Interviewer: A tryptophan stands out at this site, on a strand near the end of the target, the TY-Chap N-terminal domain-containing protein from Rothia.

The target sequence is: MIWQEFEVHLFSTIINFTARTILIIGASNEQGKTGVPFAQFAGINALYGGNTDLVAAICGENVPEDMATFTPQQRDDLQQLGFTPSDDGMTWQRRLPWPAMSHVIWDTVRASTLRLRDIGGIESPDQLTYKAWRYPSNSTKNENDIGDKKLRIPELGIRREQQ

The starting design, a 90-residue minibinder, is: MSYEEYAERIIERIRRAVEEAAESGDEEKRREVRESLEIVREVLREAVEEGSDDKDNIPPDEIFIPLLSFPKISEVAEEILEEVEEILRE

Backbone model:
């Protein structure tokens, strides 16, 4: 798969994102697990009530196993895509009101490939794996409370982390 | 950066979130943060005791994004667990 195809697949995945769902995409490490650098998407239940949002986060500069120095242009590009760095340097994040407009989702996709391909030097999306799950609901009933610890996202087009 | 320094930065993020919930004056916010930490404590205990890097039960909260994204949580779990346990005793 080429990076342009991956961006379309990621866009399609994000536009259909749901609450309590986490998706982590990253370079496959030595054990075949999803590692660093990463891009992460979390459908956040509002911690204090309110609306569900999506938080997109990309691997920052100060992460073990993938310490990086972003150029001033790369930092400017991320800010233009609506991302802001955390104080601790572990992530660059954007909170998306949900549902988000498509151009916001595209910006999020572009930030992800900027980090993975351009900063991280990953030559092909085939070097990526993903891990995804849906956290159980604490609501009053039953079948909607189960979650899914091994969520499959075949439309993403990259392989799922084993185990 | 060492795993110890990384753990310290995760701890600082957790401490900041606890302080912000307390400063909000909202009892429900404080309770929800504590409940999330209770769940994370159990994940961290398994990481320390069994060397597990399983993250499936970590709540999908903004606070825990660095922990969720870190592939080898067992390497940083002991220091973070000690701090989470201290917070929960408060």
């Amino acid at each position: 798969m080429i990076w342009q195809e991956f961006e379309v697949h990621l866009f399609s995945t994000i536009i259909n994102f749901t609450a309590r769902t986490i998706l982590i995409i990253g370079a496959s490490n030595e054990q075949g697990k999803t590692g660093v650098p990463f891009a992460q998407f979390a459908g956040i239940n509002a911690l204090y009530g309110g609306n569900t949002d999506l938080v997109a986060a990309i691997c920052g500069e100060n992460v073990p196993e993938d310490m990086a120095t972003f150029t001033p242009q790369q930092r400017d590009d991320l800010q233009q895509l609506g991302f802001t760095p955390s104080d601790d340097g572990m992530t660059w994040q954007r909170r998306l009101p949900w549902p988000a407009m498509s151009h916001v989702i595209w910006d999020t996709v572009r930030a992800s490939t900027l980090r993975l391909r351009d900063i991280g030097g990953i030559e092909s999306p085939d070097q990526l794996t993903y891990k995804a799950w849906r956290y159980p609901s604490n609501s009053t009933k039953n079948e909607n409370d189960i979650g899914d610890k091994k969520l499959r996202i075949p439309e993403l087009g990259i392989r799922r982390e084993q185990q | 950066m060492s795993y110890e320094e990384y753990a310290e930065r995760i701890i600082e993020r957790i401490r900041r979130a606890v302080e912000e919930a307390a400063e909000s004056g909202d009892e429900e916010k404080r309770r929800e943060v504590r409940e999330s930490l209770e769940i994370v404590r159990e994940v961290l205990r398994e990481a320390v005791e069994e060397g597990s890097d399983d993250k499936d039960n970590i709540p999908p909260d903004e606070i825990f994004i660095p922990l969720l994204s870190f592939p080898k949580i067992s390497e940083v779990a002991e220091e973070i667990l000690e701090e989470v346990e201290e917070i929960l005793r408060e």

What kind of evidence are we discussing?

Designer: Every structure and outcome comes from a computer prediction, with no experiment behind it, so real binding is unknown.

Interviewer: Take Y3T/E32D, in the binder's first and second helices. The starting design has no reliable pose, so neither old residue has contacts we can assign.

Designer: The pair is computed to be unfavorable. Both side chains get smaller and the binder still finds no settled position, leaving no contacts to explain the result.

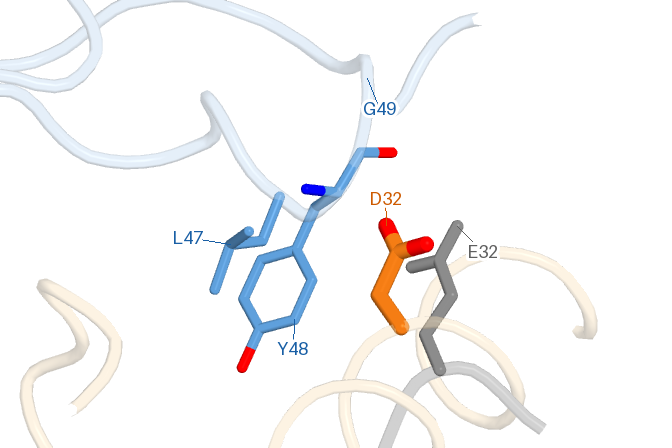
E32D near target L47, Y48 and G49, with the old side chain gray, the new one orange and target residues blue. Dashes in these pictures mark polar contacts in a single prediction; a bond that most other predictions lack is treated as absent in the text.

Interviewer: What about R13Q/S36Y, in the same helices, again with no known contacts?

Designer: Removing that charge and adding that ring is also computed to be unfavorable. The pose remains uncertain, so the cause is unclear and we keep the starting design.

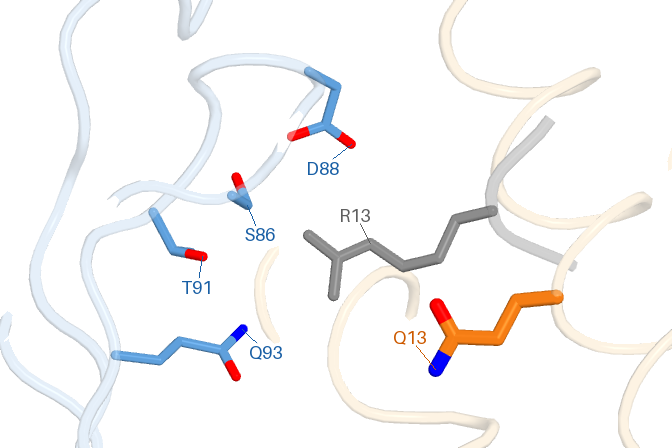
R13Q beside target S86, D88, T91 and Q93.

Interviewer: D56Y replaces an aspartate in a binder loop, whose partners are likewise undefined.

Designer: This swap is computed to be favorable and gives us a new working design, with a defined pose. Y56 lies against the target's W133, P136, D148 and K149, and hydrogen-bonds to the backbone of I146. A broad ring probably suits the flat tryptophan and proline surfaces better than a small charged group does.

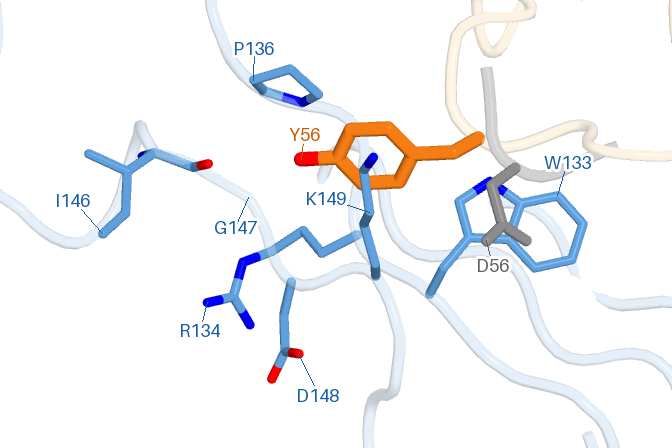
D56Y among target W133, P136, I146, D148 and K149.

Interviewer: Y56Q/N57L changes that tyrosine, with its contacts around target W133, and a neighbor that only grazes target Y135.

Designer: Together they are computed to be unfavorable, and the pose becomes unreliable. Glutamine can hydrogen-bond but lacks an aromatic face, a plausible cause, though the leucine may contribute.

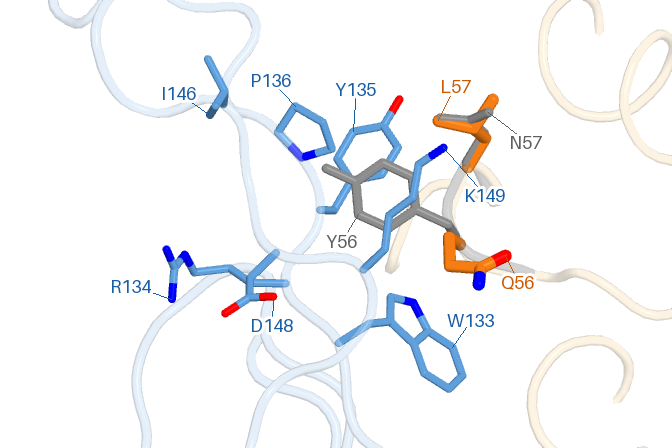
Y56Q/N57L near target W133, Y135, P136 and K149.

Interviewer: In the binder's third helix, P66 rests on target M90. How does P66L fare?

Designer: It is computed to be strongly unfavorable, with no dependable placement left. Leucine is hydrophobic too, so proline's compact shape or its effect on the helix may be what matters.

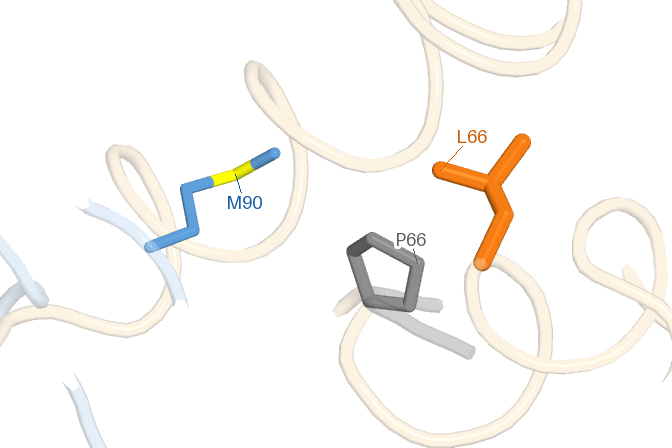
P66L beside target M90, with the variant overlaid on the earlier pose.

Interviewer: And P59G? That loop proline sits against target Y135.

Designer: The change is computed to be unfavorable by a wide margin, and the binder loses its defined position. Glycine removes the ring and frees the backbone, which may loosen the loop carrying Y56.

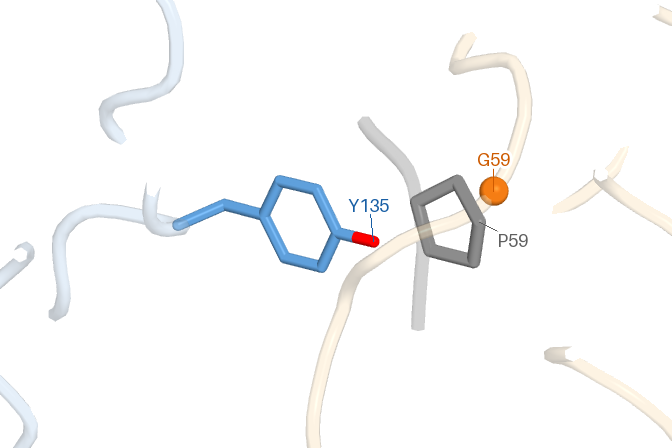
P59G beside target Y135, with the variant overlaid on the earlier pose.

Interviewer: Next door, P60 touches target R20 and Y135. What does P60E do?

Designer: Glutamate is computed to be very unfavorable there. One might expect a salt bridge to R20, but no trustworthy pose emerges. The loop may depend on proline's restricted backbone.

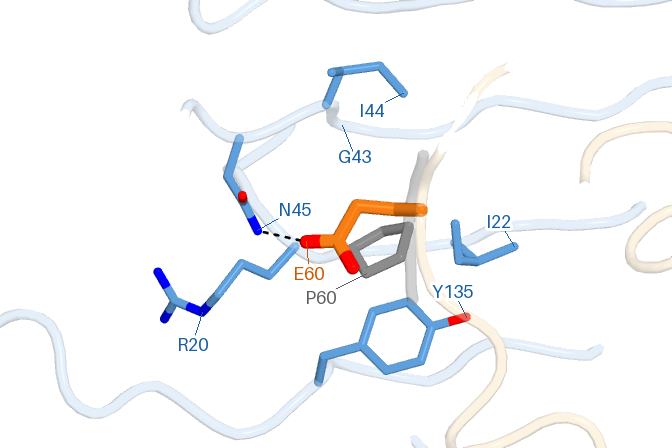
P60E near target R20, I22, I44 and Y135.

Interviewer: Y56D/N57G restores the aspartate where tyrosine meets target W133 and its neighbors, and removes the side chain brushing target Y135.

Designer: That combination is computed to be unfavorable, although a pose survives. D56 retains only target K149, and G57 still skims Y135. Binder P60 gains target I22, while P59 loses Y135. The missing ring is the likely cost, but the glycine's share cannot be separated.

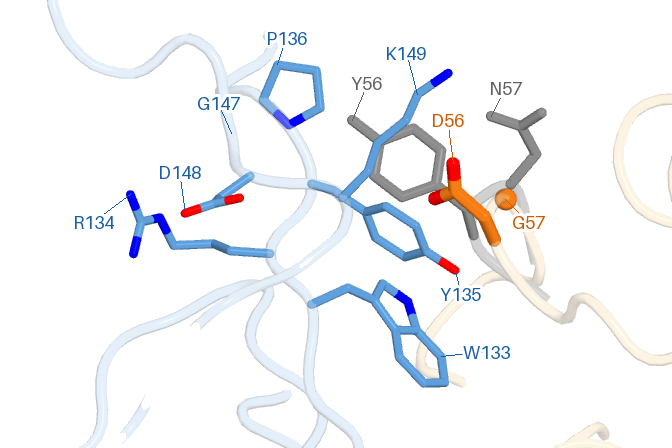
Y56D/N57G near target W133, Y135, P136 and K149.

Interviewer: Consider S69I/P71A. S69, in the third helix, touches target F38 and hydrogen-bonds to Q40 through both side chain and backbone. P71, in the following loop, lies on target G35.

Designer: A large change, computed to be unfavorable, and the pose does not hold. Isoleucine adds bulk and cannot replace the hydroxyl's bond, while alanine gives up proline's rigidity. Either could be responsible.

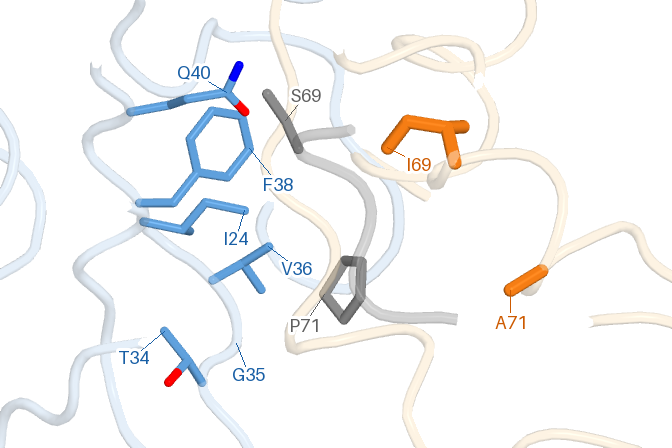
S69I/P71A near target G35, F38 and Q40, with the variant overlaid on the earlier pose.

Interviewer: R9H is in the first helix, where the arginine contacts target D88 and M90 and hydrogen-bonds to the D88 backbone.

Designer: It is computed to be about neutral. Histidine still touches D88 but loses the hydrogen bond and M90, suggesting those contacts add little here. The working design keeps R9.

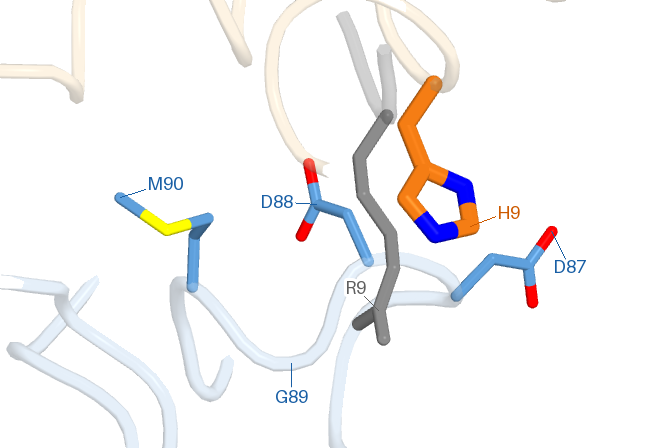
R9H beside target D88 and M90.

Interviewer: I39F/P60F introduces phenylalanines. I39, in the second helix, makes glancing contact with target Y135, and P60 meets R20 and Y135.

Designer: The design is computed to be unfavorable and has no clear pose. Losing the proline could explain that, as with glutamate, though the extra bulk at 39 is not tested alone.

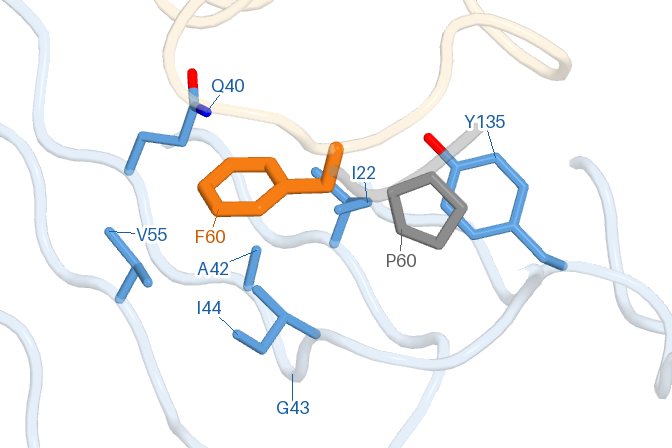
P60F near target I22, A42, I44 and Y135.

Interviewer: What happens with Y56W, where tyrosine covers target W133, P136, D148 and K149 and bonds to the I146 backbone?

Designer: Tryptophan is computed to be roughly equivalent, so Y56 stays. It keeps that packing and adds target R134 and G147, but lacks the I146 bond. Elsewhere, binder I58 gains a backbone hydrogen bond to target Y135 while P59 loses contact with it. The aromatic face seems more important than the hydroxyl.

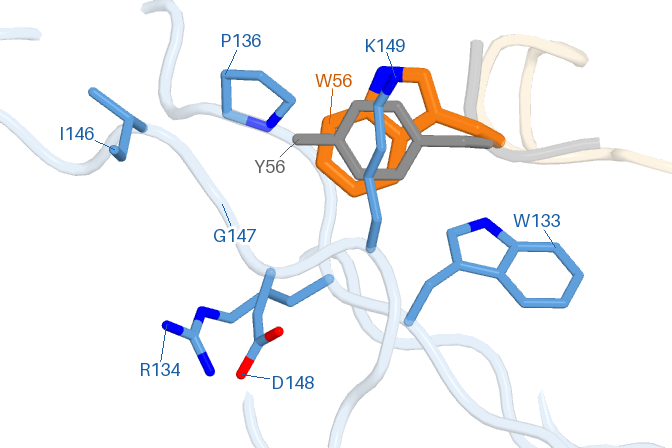
Y56W among target W133, R134, P136, G147, D148 and K149.

Interviewer: P60L offers a hydrophobic side chain where the proline lies against target R20 and Y135.

Designer: Leucine is computed to be sharply unfavorable, leaving the placement uncertain. Charged, aromatic and aliphatic replacements have all fared poorly, the aromatic one in a pair, which points to proline's geometry.

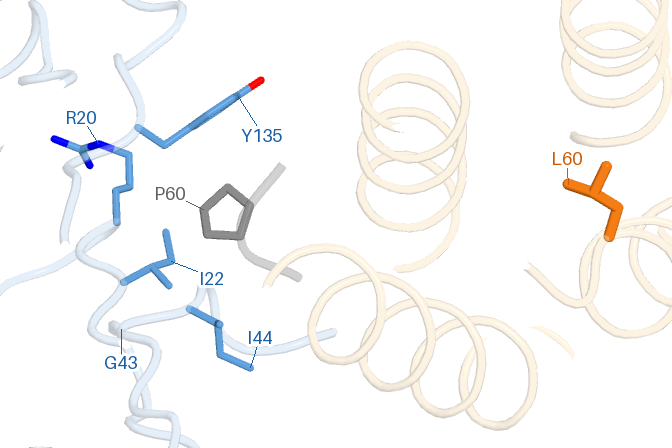
P60L near target R20, I22 and Y135, with the variant overlaid on the earlier pose.

Interviewer: L68R puts a charge in the third helix, where leucine leans on target W133.

Designer: Computed to be favorable, it joins D56Y in the working design. R68 keeps W133, reaches target I22 and Q40, and hydrogen-bonds to Q40. Arginine's long stem can pack while its tip bonds, which probably suits this mixed surface. Binder I65 also shifts from target V55 to Q40, and E62 picks up V55, while R9 loses packing on target D88 and P59 on Y135.

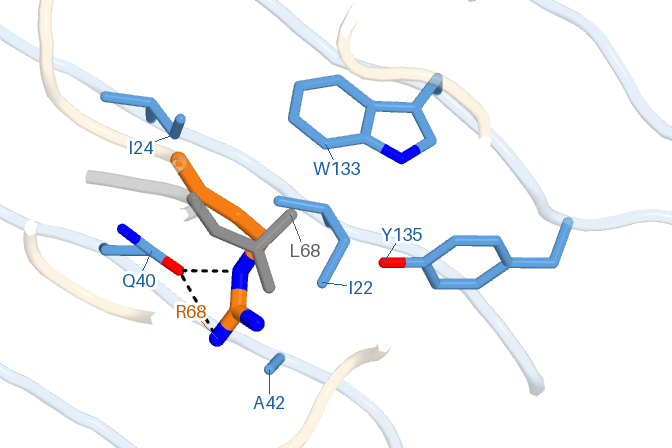
L68R among target I22, Q40 and W133.

Interviewer: Y6F/E12A changes the first helix. Y6 contacts target V63, P64 and M90, while E12 has no consistent partner.

Designer: The pair is computed to be strongly favorable, and both swaps enter the working design. F6 keeps P64 and M90, and A12 has no lasting contact. Binder M1 now reaches target V63 and M90, and P60 reaches L47, although R13 loses hydrogen bonds to target S86 and T91. Dropping the hydroxyl may suit this nonpolar patch, and alanine may steady the helix, but neither swap can be credited separately.

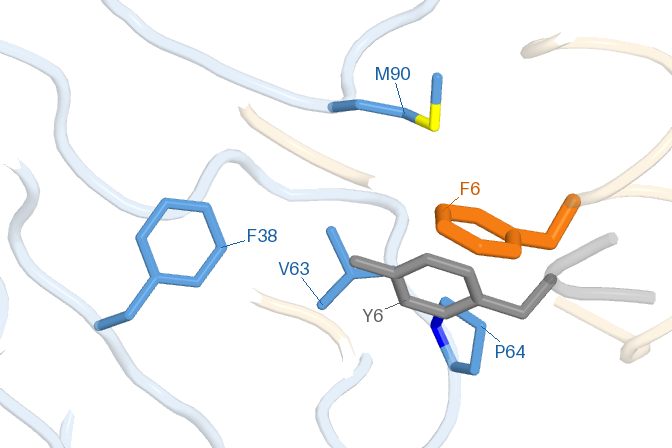
Y6F near target F38, V63, P64 and M90.

Interviewer: How about P71M, replacing the loop proline that rests on target G35?

Designer: Methionine is computed to be highly unfavorable, with no reliable pose. A target glycine allows close approach, which may suit a compact, rigid ring. That would also fit the earlier paired swap to alanine.

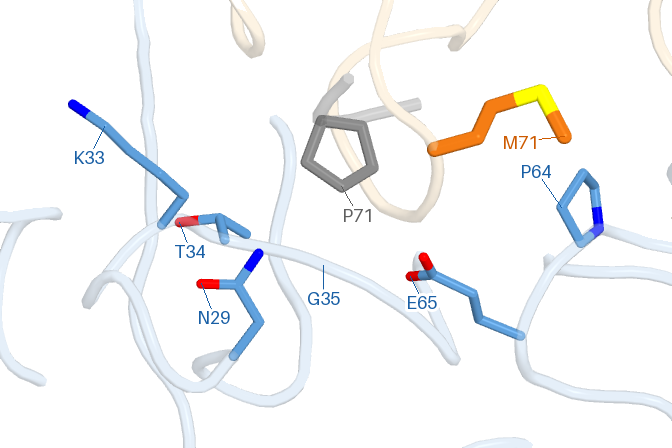
P71M near target K33, T34 and G35, with the variant overlaid on the earlier pose.

Interviewer: F70P adds a proline to that loop, in place of a ring touching target P64.

Designer: The effect is large and computed to be unfavorable, and the pose becomes doubtful. The swap removes an aromatic surface and constrains the backbone just after the helix, and either might disrupt the fit.

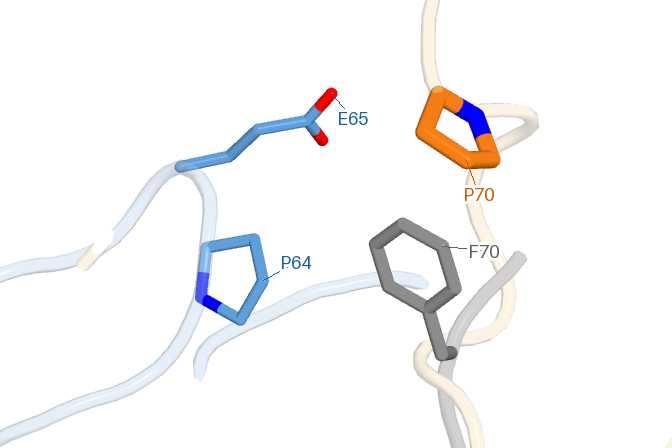
F70P beside target P64 and E65, with the variant overlaid on the earlier pose.

Interviewer: P66L comes up in the current working design, where the proline contacts both target M90 and T91.

Designer: Once more it is computed to be strongly unfavorable, and no convincing pose remains. Seeing this in both backgrounds supports a need for proline's particular shape.

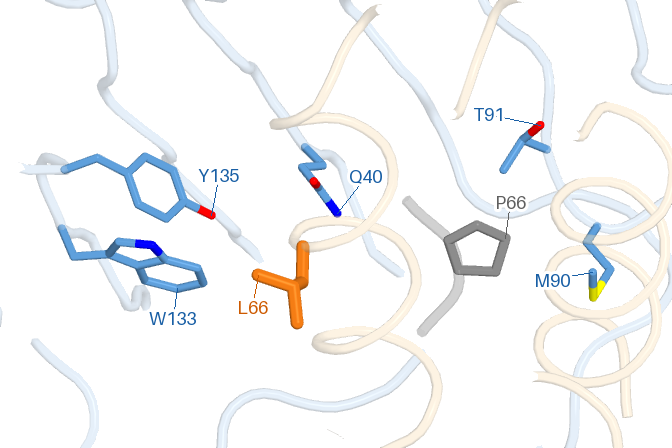
P66L near target M90 and T91, with the variant overlaid on the earlier pose.

Interviewer: Which design comes out best overall?

Designer: The one carrying Y6F/E12A/D56Y/L68R. It has a confidently modelled interface and is computed to be far more favorable than the start.

Its sequence is: MSYEEFAERIIARIRRAVEEAAESGDEEKRREVRESLEIVREVLREAVEEGSDDKYNIPPDEIFIPLRSFPKISEVAEEILEEVEEILRE

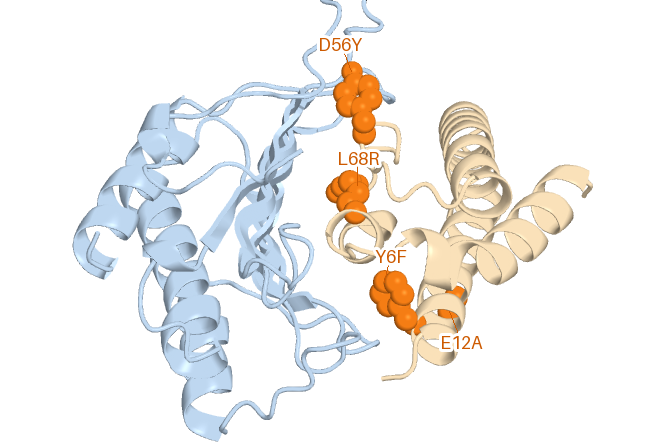
The whole final complex, with the target pale blue, the binder pale orange and side chains that differ from the start as orange spheres.

Interviewer: So what does this target want from a binder?

Designer: The predictions favor an aromatic ring at binder position 56, either tyrosine or tryptophan, against target W133 and K149. At 68 they favor arginine over leucine, spanning target I22, Q40 and W133. Target Q40 also hydrogen-bonds to binder S69 and the I65 backbone, so a small polar residue at 69 looks worth keeping.

The target's P64 and M90 are met by nonpolar groups, including binder M1 and F6, with F70 on P64 and P66 on M90. Phenylalanine at 6 and alanine at 12 are favored as a pair, while position 9 tolerates histidine. Modelled salt bridges join binder R13, E62 and K72 to target D88, R95 and E65 respectively, though their individual worth is untested.

The predictions argue against replacing the prolines at 59, 60, 66 and 71, adding one at 70, or giving up the ring at 56. They favor a binder that holds its loop and helix shapes while presenting aromatic faces and hydrogen-bonding groups around W133 and Q40.